The target is a DUF2017 domain-containing protein from Opitutae, or possibly one domain of it. The site is largely helical, mixing charged side chains with hydrophobic patches, and the binder is an antibody Fv.

Target sequence: MREVALPLLDDVLRELSGQDSPDERRYLPPPDDPELRETWIENLREDHHSDLAASRRLVQDPSLGTDEPLSIEPEAAESALRGLTAARLRLRELHLVDMTDSSLEEGDFEFEKLNSREQQGYLAYALAAALQENLVLLLGP

Starting design: VH: EVQLVESGGGLVQPGGSLRLSCAASGFHILLDQMHWVRQAPGKGLEWVAVIDALRNSTAYADSVKGRFTISADTSKNTAYLQMNSLRAEDTAVYYCARNSADIPRVLDYWGQGTLVTVSS VL: DIQMTQSPSSLSASVGDRVTITCRASQDIYKLLAWYQQKPGKAPKLLIYSASKLESGVPSRFSGSGSGTDFTLTISSLQPEDFATYYCQQSDDYPLTFGQGTKVEIK

Structure prediction before any mutation:
């Protein structure tokens, strides 16, 4: 499971890191003012790269696959959460085209009936979701 | 399982204020966008506001800008709608709804709504 | 803002009938359209997203089609539980906007 899910998740994060800008569909609308809009776009690009970098550091952490606890600063955890969301969306586009978060959350599918590409994509998607859940718990109240 | 429970509706005079709450369970509101949508009695649906707590960003319908404020307390997994300077035309059932990040701007789970009546 | 116009405003049909509801956007929204069902006294429920994709748990008698500005929701064989109001919603841009609704009544 992890032998396939981690490499695929890291590959998706690497692909996204190579892109110059994020998928704007995930962001709320930019300001109407042209100067504020330009600054907003620059901030999006910077956040995109830093978020994906934080997610990749998490995924590449040697303690994943061991019993050692994860240690991560709150700001890095928030950045990693955003990067993992981007990876989940990309995995859905590449591997899970006809599935939604709600269908995956409700278990409204049979894993054994998925093809190999979908199975690998789902395992990577589920890993990203599990990492996000752990990060949310670490950020706690 | 995903649940959204609105509260805080009631009767208020024009010019008054009211704060609505949306308690979420079965998911973390930090990971999804939370919306408010309203429906005046016998009328259709009108989008009101959205918050993306992870990016600390918001957007509003023109009809409520400057009067309503959407917010979230991620430690309580709860979204809020602060409504000020209320008008009779704000009378509606207010729903909170979730947009998971996977399909932008589509509302896959809704609460049952809370009624706000603005009457003199 | 993107205006959404639904047609008809209401209709009556018998159980087993094929029902068609249309929705027109004021500009090209590609396939970024959702359909919701709302039963009396209840919150809306997502039926279809991306013009034609069925949400999990929605009966297969519901289908959606269209792209650009013209979209259709079809109920292939109307059932008694399909008595409801149906809304389209464009998911292309903020503010999110809904059609005015189509009330489906069973004869």
């Amino acid at each position: 499971m992890r032998e396939v899910a981690l490499p695929l998740l890291d590959d998706v994060l690497r692909e996204l890191s190579g892109q110059d800008s994020p998928d704007e569909r995930r962001y709320l609308p930019p300001p109407d003012d042209p100067e504020l809009r330009e600054t907003w776009i620059e901030n999006l690009r910077e956040d995109h790269h830093s978020d994906l970098a934080a997610s990749r550091r998490l995924v590449q952490d040697p303690s994943l696959g061991t019993d050692e606890p994860l240690s991560i600063e709150p700001e890095a955890a928030e950045s990693a959460l955003r990067g993992l969301t981007a990876a989940r969306l990309r995995l859905r586009e590449l591997h899970l085209v006809d599935m939604t978060d709600s269908s995956l959350e409700e278990g409204d599918f049979e894993f054994e009936k998925l093809n190999s590409r979908e199975q690998q994509g789902y395992l990577a998607y589920a890993l990203a979701a599990a990492l996000q859940e752990n990060l949310v718990l670490l950020l706690g109240p | 399982e995903v649940q959204l429970v609105e509260s805080g509706g009631g009767l208020v005079q024009p010019g008054g204020s009211l704060r609505l709450s949306c308690a979420a369970s079965g998911f973390h509101i930090l990971l999804d966008q939370m919306h408010w949508v309203r429906q005046a009695p016998g009328k259709g649906l009108e989008w009101v506001a959205v918050i993306d707590a992870l990016r600390n960003s918001t957007a509003y319908a023109d009809s409520v800008k400057g009067r309503f404020t959407i917010s979230a307390d991620t430690s309580k997994n709860t979204a809020y709608l602060q409504m000020n300077s209320l008008r009779a035309e704000d009378t509606a059932v207010y729903y909170c709804a979730r947009n998971s990040a996977d399909i932008p701007r589509v509302l896959d789970y809704w609460g049952q709504g809370t009624l706000v009546t603005v009457s003199s | 803002d993107i205006q959404m116009t639904q047609s008809p405003s209401s209709l009556s049909a018998s159980v087993g009938d094929r029902v068609t509801i249309t929705c027109r956007a004021s500009q090209d929204i590609y396939k970024l359209l959702a359909w919701y069902q709302q039963k009396p006294g209840k919150a809306p429920k997502l039926l279809i997203y991306s013009a034609s994709k069925l949400e999990s748990g929605v009966p297969s008698r519901f289908s959606g089609s269209g792209s650009g500005t013209d979209f259709t929701l079809t109920i292939s064989s109307l059932q008694p539980e399909d008595f409801a109001t149906y809304y389209c919603q464009q998911s292309d841009d903020y503010p999110l906007t809904f059609g005015q609704g189509t009330k489906v009544e069973i004869k």

Every structure and outcome here is a computed prediction, with no measured affinity behind it. H: and L: mark the binder's heavy and light chains, while unprefixed residues belong to the target. Numbering runs sequentially along each chain. Each variant is built on and compared with the working design, the best so far.

## Variant 1

Would you expect H:Leu31Pro, H:Ser57Val, H:Ala59Leu and H:Asp102Glu to help this binder engage the target? No, together they are predicted to hinder it greatly, and they are dropped.

H:Leu31 originally rests against Leu81, Gln132 and Val136, H:Ser57 against Leu28, and H:Ala59 against Pro29, while H:Asp102 forms a salt bridge with Arg92. The variant cannot be placed reliably. Proline may distort CDR-H1, but its effect is not isolated.

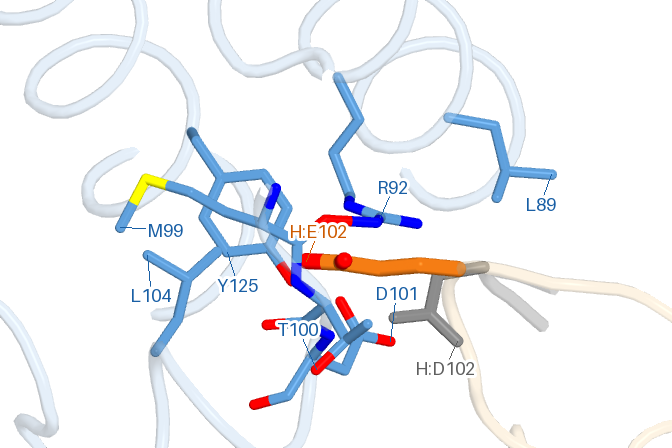
H:Asp102Glu is overlaid on the earlier pose, with the old side chain gray, the new one orange and target residues, including Arg92 and Asp101, blue. Here and below, any dashes link polar atoms that lie close in one sampled model; the text counts only contacts that most of the models share.

## Variant 2

Do H:Ser57Val and H:Tyr109Glu make this a better binder? No, it is predicted to be worse, so neither stays.

H:Val57 still touches Leu28 and H:Leu30 gains contact with Leu81, but H:Glu109 loses tyrosine's hydrogen bond to Glu106. Repulsion between the glutamates is plausible, though valine may share the blame.

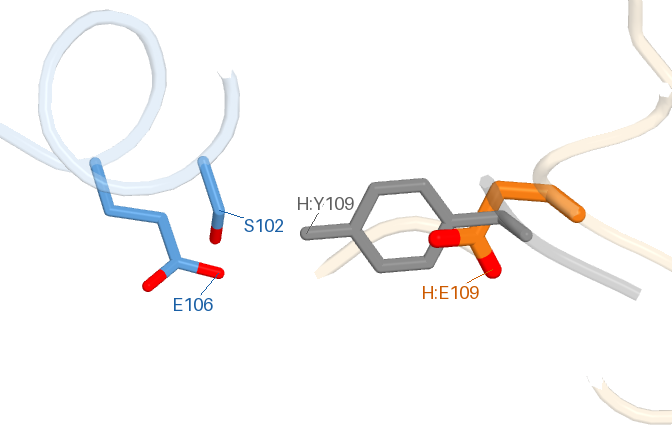
H:Tyr109Glu is shown with Ser102 and Glu106.

## Variant 3

Should H:Arg98Val be avoided? Yes, predicted binding drops sharply, so arginine stays.

At the base of CDR-H3, H:Arg98 forms a salt bridge with Glu105. Valine cannot supply that charge, and no dependable complex emerges. The arginine probably anchors the interface and may also support the loop.

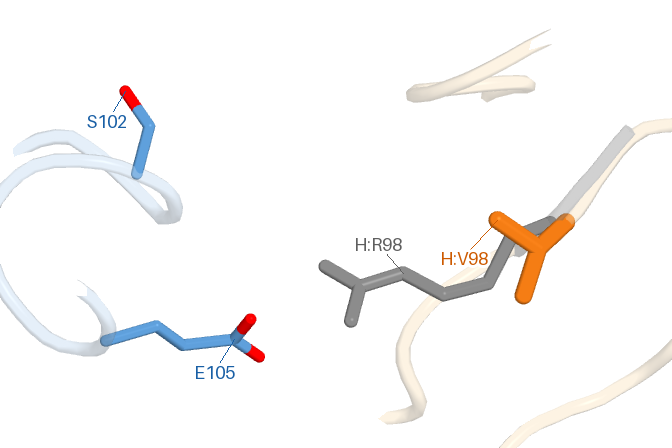
H:Arg98Val is shown with Ser102 and Glu105.

## Variant 4

Would you expect H:Leu31Arg, H:Ala59Leu, H:Arg105Pro and L:Tyr94Lys to help? No, modelled engagement is far poorer, and the set is discarded.

The binder's position becomes uncertain, leaving only the old contacts as clues. Charges replace side chains that lay against hydrophobic surface, H:Leu31 on Leu81 and Val136, and L:Tyr94 on Leu28 and Pro29. Proline also cannot donate H:Arg105's hydrogen bond to the Arg25 backbone. Any of these could contribute.

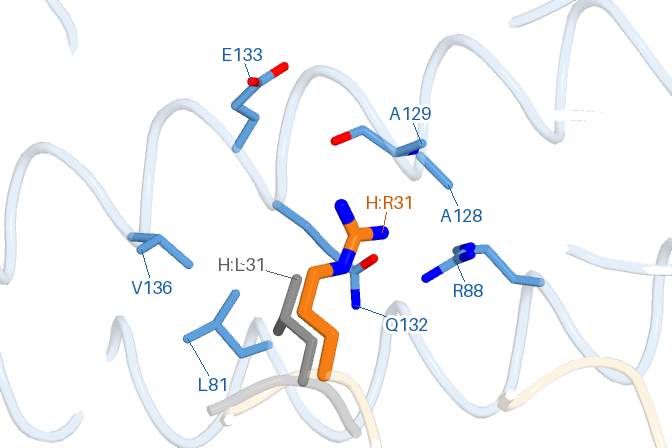
H:Leu31Arg is overlaid on the earlier pose near Leu81, Gln132 and Val136.

## Variant 5

Do H:His28Pro, H:Asn99Glu, H:Ala101Glu and H:Asp102Glu make a better binder? No, the prediction is about the same, and the working design stands.

H:Pro28 still meets Val136, H:Glu99 finds no lasting partner, and H:Glu102 keeps the Arg92 bridge. H:Glu101 pairs with Arg88, where alanine only grazed the target. Losses elsewhere, including H:Tyr109's bond to Glu106, may offset that gain.

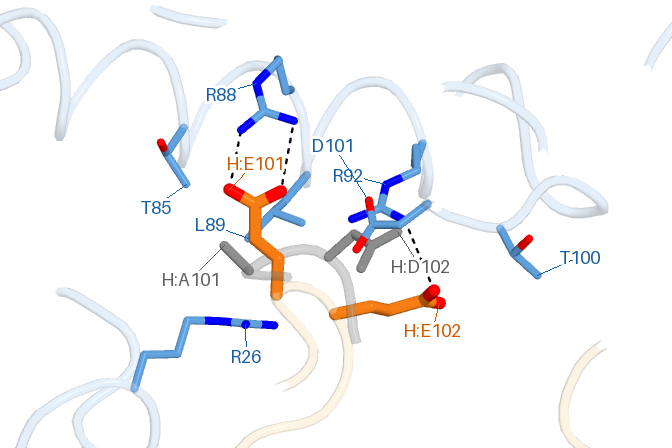
H:Asp102Glu and H:Ala101Glu are shown with Arg26, Arg88 and Arg92.

## Variant 6

Should H:Ala101Glu alone be avoided? Not necessarily; it is computed to be neutral, though it is not adopted.

The glutamate's backbone hydrogen-bonds to Arg26, but its side chain forms no salt bridge. In this setting, the added charge seems to go unused.

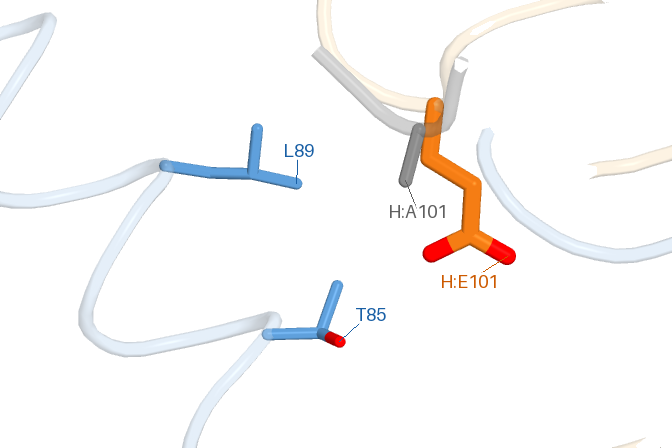
H:Ala101Glu is shown with Thr85 and Leu89.

## Variant 7

Would you expect L:Leu32Tyr to help engagement? Yes, it is predicted to help, and it joins the working design.

This CDR-L1 leucine had no persistent contact, whereas tyrosine lies against Arg25. Its longer reach and flat ring, a good partner for arginine, probably explain the benefit. H:Arg105 also gains a hydrogen bond to the Tyr27 backbone.

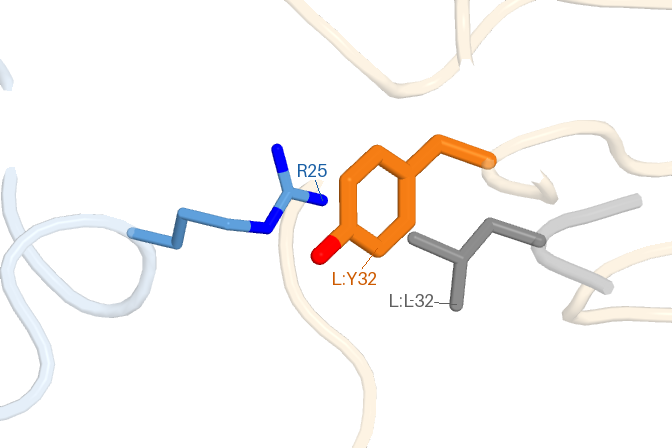
L:Leu32Tyr is shown with Arg25.

## Variant 8

Do H:Arg55Ile, H:Tyr109Ile, L:Tyr32Phe and L:Glu55Gly improve the binder? No, it is predicted to be much worse, and none is kept.

Beforehand, H:Arg55 touches Tyr27 and L:Tyr32 touches Arg25, while H:Tyr109 hydrogen-bonds to Glu106 and L:Glu55 to Ser102. Every replacement removes a polar group, but without a trustworthy complex the cause remains open.

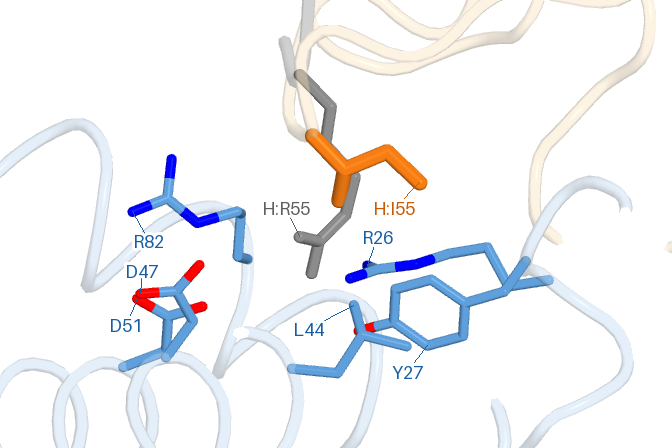
H:Arg55Ile is shown with Tyr27, Asp47 and Arg82.

## Variant 9

Should H:Pro104Leu be avoided? Not necessarily; predicted binding hardly moves, and the working design is unchanged.

Leucine sits against Arg25 and Arg26, as proline did. Nearby, H:Asp102 gains bonds to Arg88 and Tyr125 but releases the Asp101 backbone, and H:Gln33 releases that of Arg26. These exchanges may cancel.

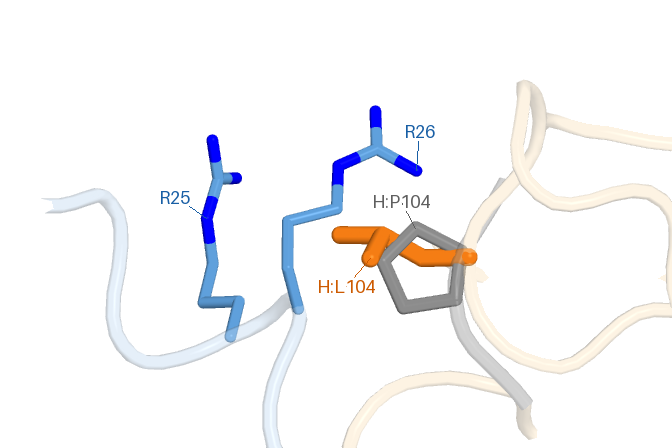
H:Pro104Leu is shown with Arg25 and Arg26.

## Variant 10

Would you expect H:His28Tyr and H:Asp102Ser to help? Yes, modelled engagement improves, and both carry forward.

In CDR-H1, tyrosine keeps histidine's contact with Val136 and adds packing and a hydrogen bond with Glu133. In CDR-H3, serine gives up the Arg92 salt bridge but hydrogen-bonds to Asp101, where aspartate brought like charges together. Tyrosine's reach, relief of repulsion or both may be responsible.

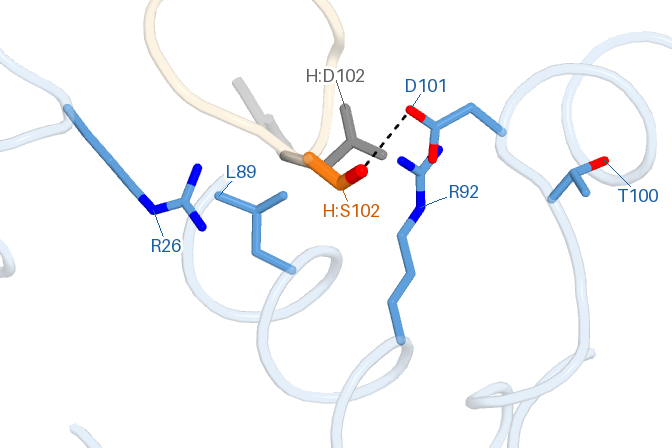
H:Asp102Ser is shown with Arg26, Arg92 and Asp101.

## Variant 11

Do H:Leu30Lys, H:Asp32Arg, H:Ala101Glu and H:Pro104Leu make a better binder? Yes, they are predicted to, and all enter the working design.

Where leucine only brushed the surface, H:Lys30 lies along Leu81 and Val136 and bridges to Glu78. H:Arg32 just reaches Glu105, and H:Leu104 retains proline's partners. H:Glu101 now bridges to Arg88 and Arg92 and hydrogen-bonds to Tyr125, despite sitting near Asp101.

H:Ala101Glu and H:Pro104Leu were each neutral earlier. The gain may therefore come from CDR-H1, or glutamate may fit better with neighbouring H:Asp102 gone.

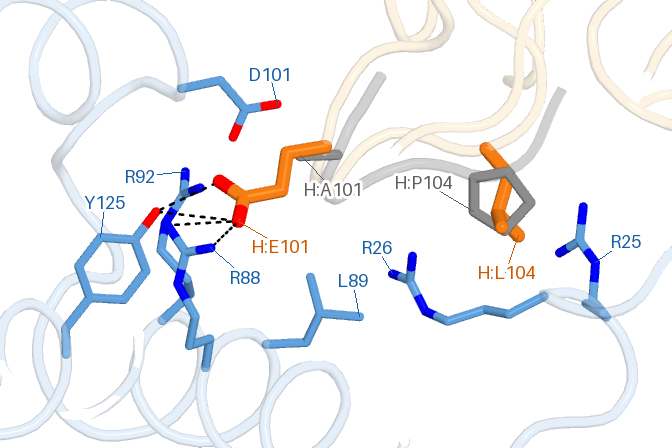
H:Ala101Glu and H:Pro104Leu are shown with Arg25, Arg26, Arg88, Arg92 and Tyr125.

## Variant 12

Should L:Ser56Thr be avoided? Not necessarily; it is neutral in the prediction, so serine remains.

Threonine turns faint CDR-L2 contacts with Thr100 and Ser102 into hydrogen bonds. However, H:Glu101 loses its Arg92 bridge and L:Tyr32 its packing against Arg25, possibly balancing the gain.

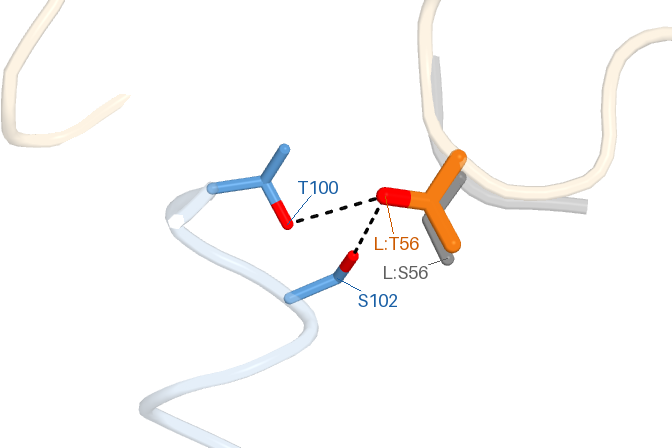
L:Ser56Thr is shown with Thr100 and Ser102.

## Variant 13

Would you expect H:Tyr28Arg, H:Leu54Asp, H:Ser102Asp and H:Ile103Thr to help? No, predicted engagement falls steeply, and they are rejected.

H:Arg28 bridges to Glu133 and H:Asp54 to Arg82, but CDR-H2 loses leucine's packing against Leu81 and Thr85. H:Asp102 lacks serine's hydrogen bonds, H:Thr103 has no stable contact, and H:Lys30 and H:Leu31 leave Val136. The new salt bridges apparently cannot repay the lost packing and hydrogen bonding.

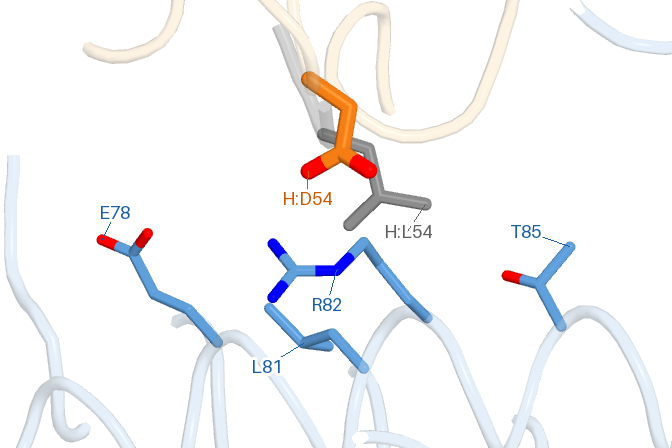
H:Leu54Asp is shown with Glu78, Leu81, Arg82 and Thr85.

## Variant 14

Do H:Leu31Thr, H:Arg55Leu, H:Glu101Gln and H:Arg105Met make a better binder? No, a far worse one is predicted, and the working design holds.

No convincing arrangement emerges. Glutamine lacks the charge that paired with Arg88 and Arg92, threonine offers Val136 less hydrophobic surface, and the arginines that met Tyr27 and Arg25 are gone. Their effects cannot be separated.

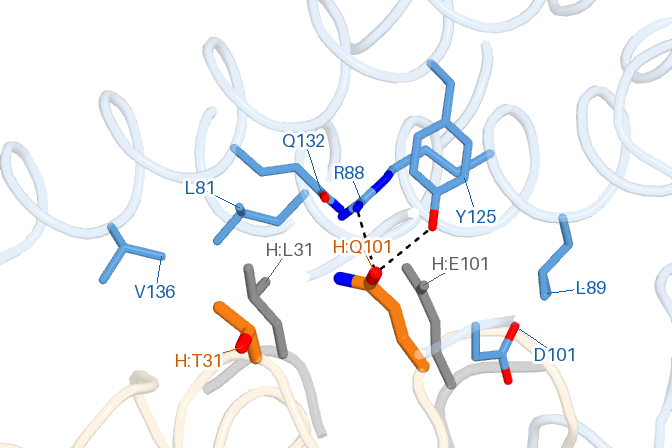
H:Glu101Gln and H:Leu31Thr are shown with Arg88, Tyr125, Gln132 and Val136.

## Variant 15

Should L:Asp92Ser be avoided? Not necessarily; computed binding is similar, and aspartate is retained.

CDR-L3 loses its salt bridge with Arg25, while H:Glu101 gains a backbone hydrogen bond to Arg26. The bridge seems dispensable, perhaps because other residues already hold Arg25.

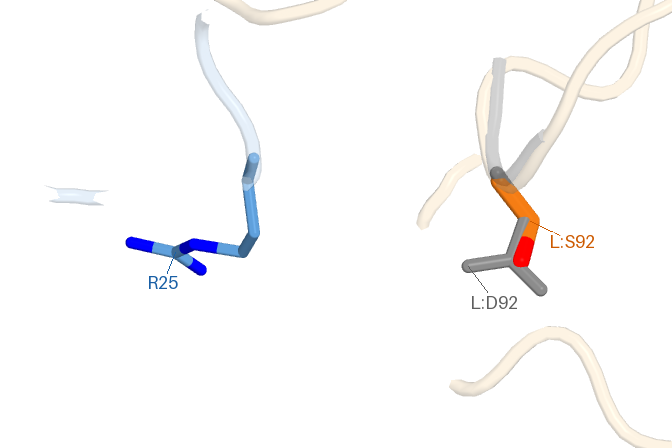
L:Asp92Ser is shown with Arg25.

## Variant 16

Would you expect H:Ser100Asn and H:Ser102Ala to help? No, predicted engagement seems unaffected, and neither is taken up.

The serines' hydrogen bonds to Asp101 disappear. H:Glu101 trades Arg92 and Tyr125 for Arg26 and Leu89, and H:Tyr109 releases Glu106. The contacts do not explain why these losses cost so little.

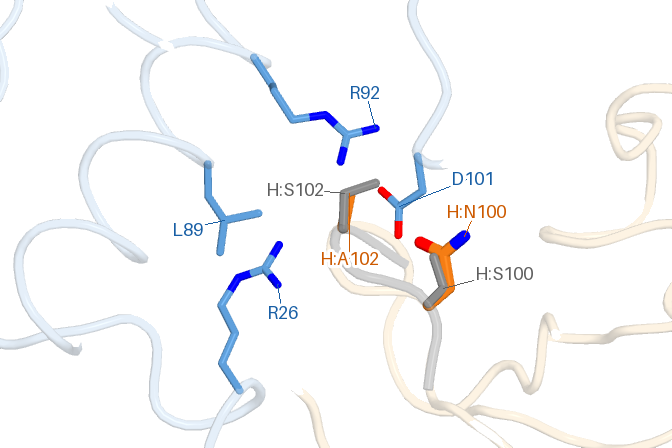
H:Ser102Ala and H:Ser100Asn are shown with Arg26, Leu89, Arg92 and Asp101.

## What the target favors

The best design is variant 11, predicted to bind far better than the start. It carries L:Leu32Tyr, H:His28Tyr, H:Leu30Lys, H:Asp32Arg, H:Ala101Glu, H:Asp102Ser and H:Pro104Leu.

Final design: VH: EVQLVESGGGLVQPGGSLRLSCAASGFYIKLRQMHWVRQAPGKGLEWVAVIDALRNSTAYADSVKGRFTISADTSKNTAYLQMNSLRAEDTAVYYCARNSESILRVLDYWGQGTLVTVSS VL: DIQMTQSPSSLSASVGDRVTITCRASQDIYKYLAWYQQKPGKAPKLLIYSASKLESGVPSRFSGSGSGTDFTLTISSLQPEDFATYYCQQSDDYPLTFGQGTKVEIK

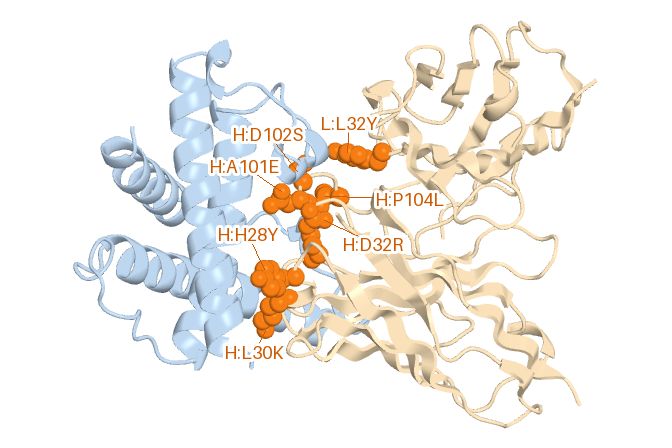
The final complex shows the target in pale blue, the binder in pale orange and the mutated side chains as orange spheres.

The predictions most clearly favor H:Arg98 opposite Glu105 and L:Tyr32 against Arg25, each tested alone. Combined mutations suggest keeping hydrophobic H:Leu31 and H:Leu54 over Val136 and Leu81, with H:Tyr28 and H:Lys30 covering the same surface while reaching Glu133 and Glu78. In CDR-H3, they favor acidic H:Glu101 facing Arg88 and Arg92, beside a small, uncharged residue such as H:Ser102 or H:Ala102.

The predictions discourage removing H:Arg98 and, less certainly, putting charges in place of those leucines or an acid near Glu106. An extra salt bridge or hydrogen bond does not reliably improve predicted binding, so weigh each against the contacts it displaces.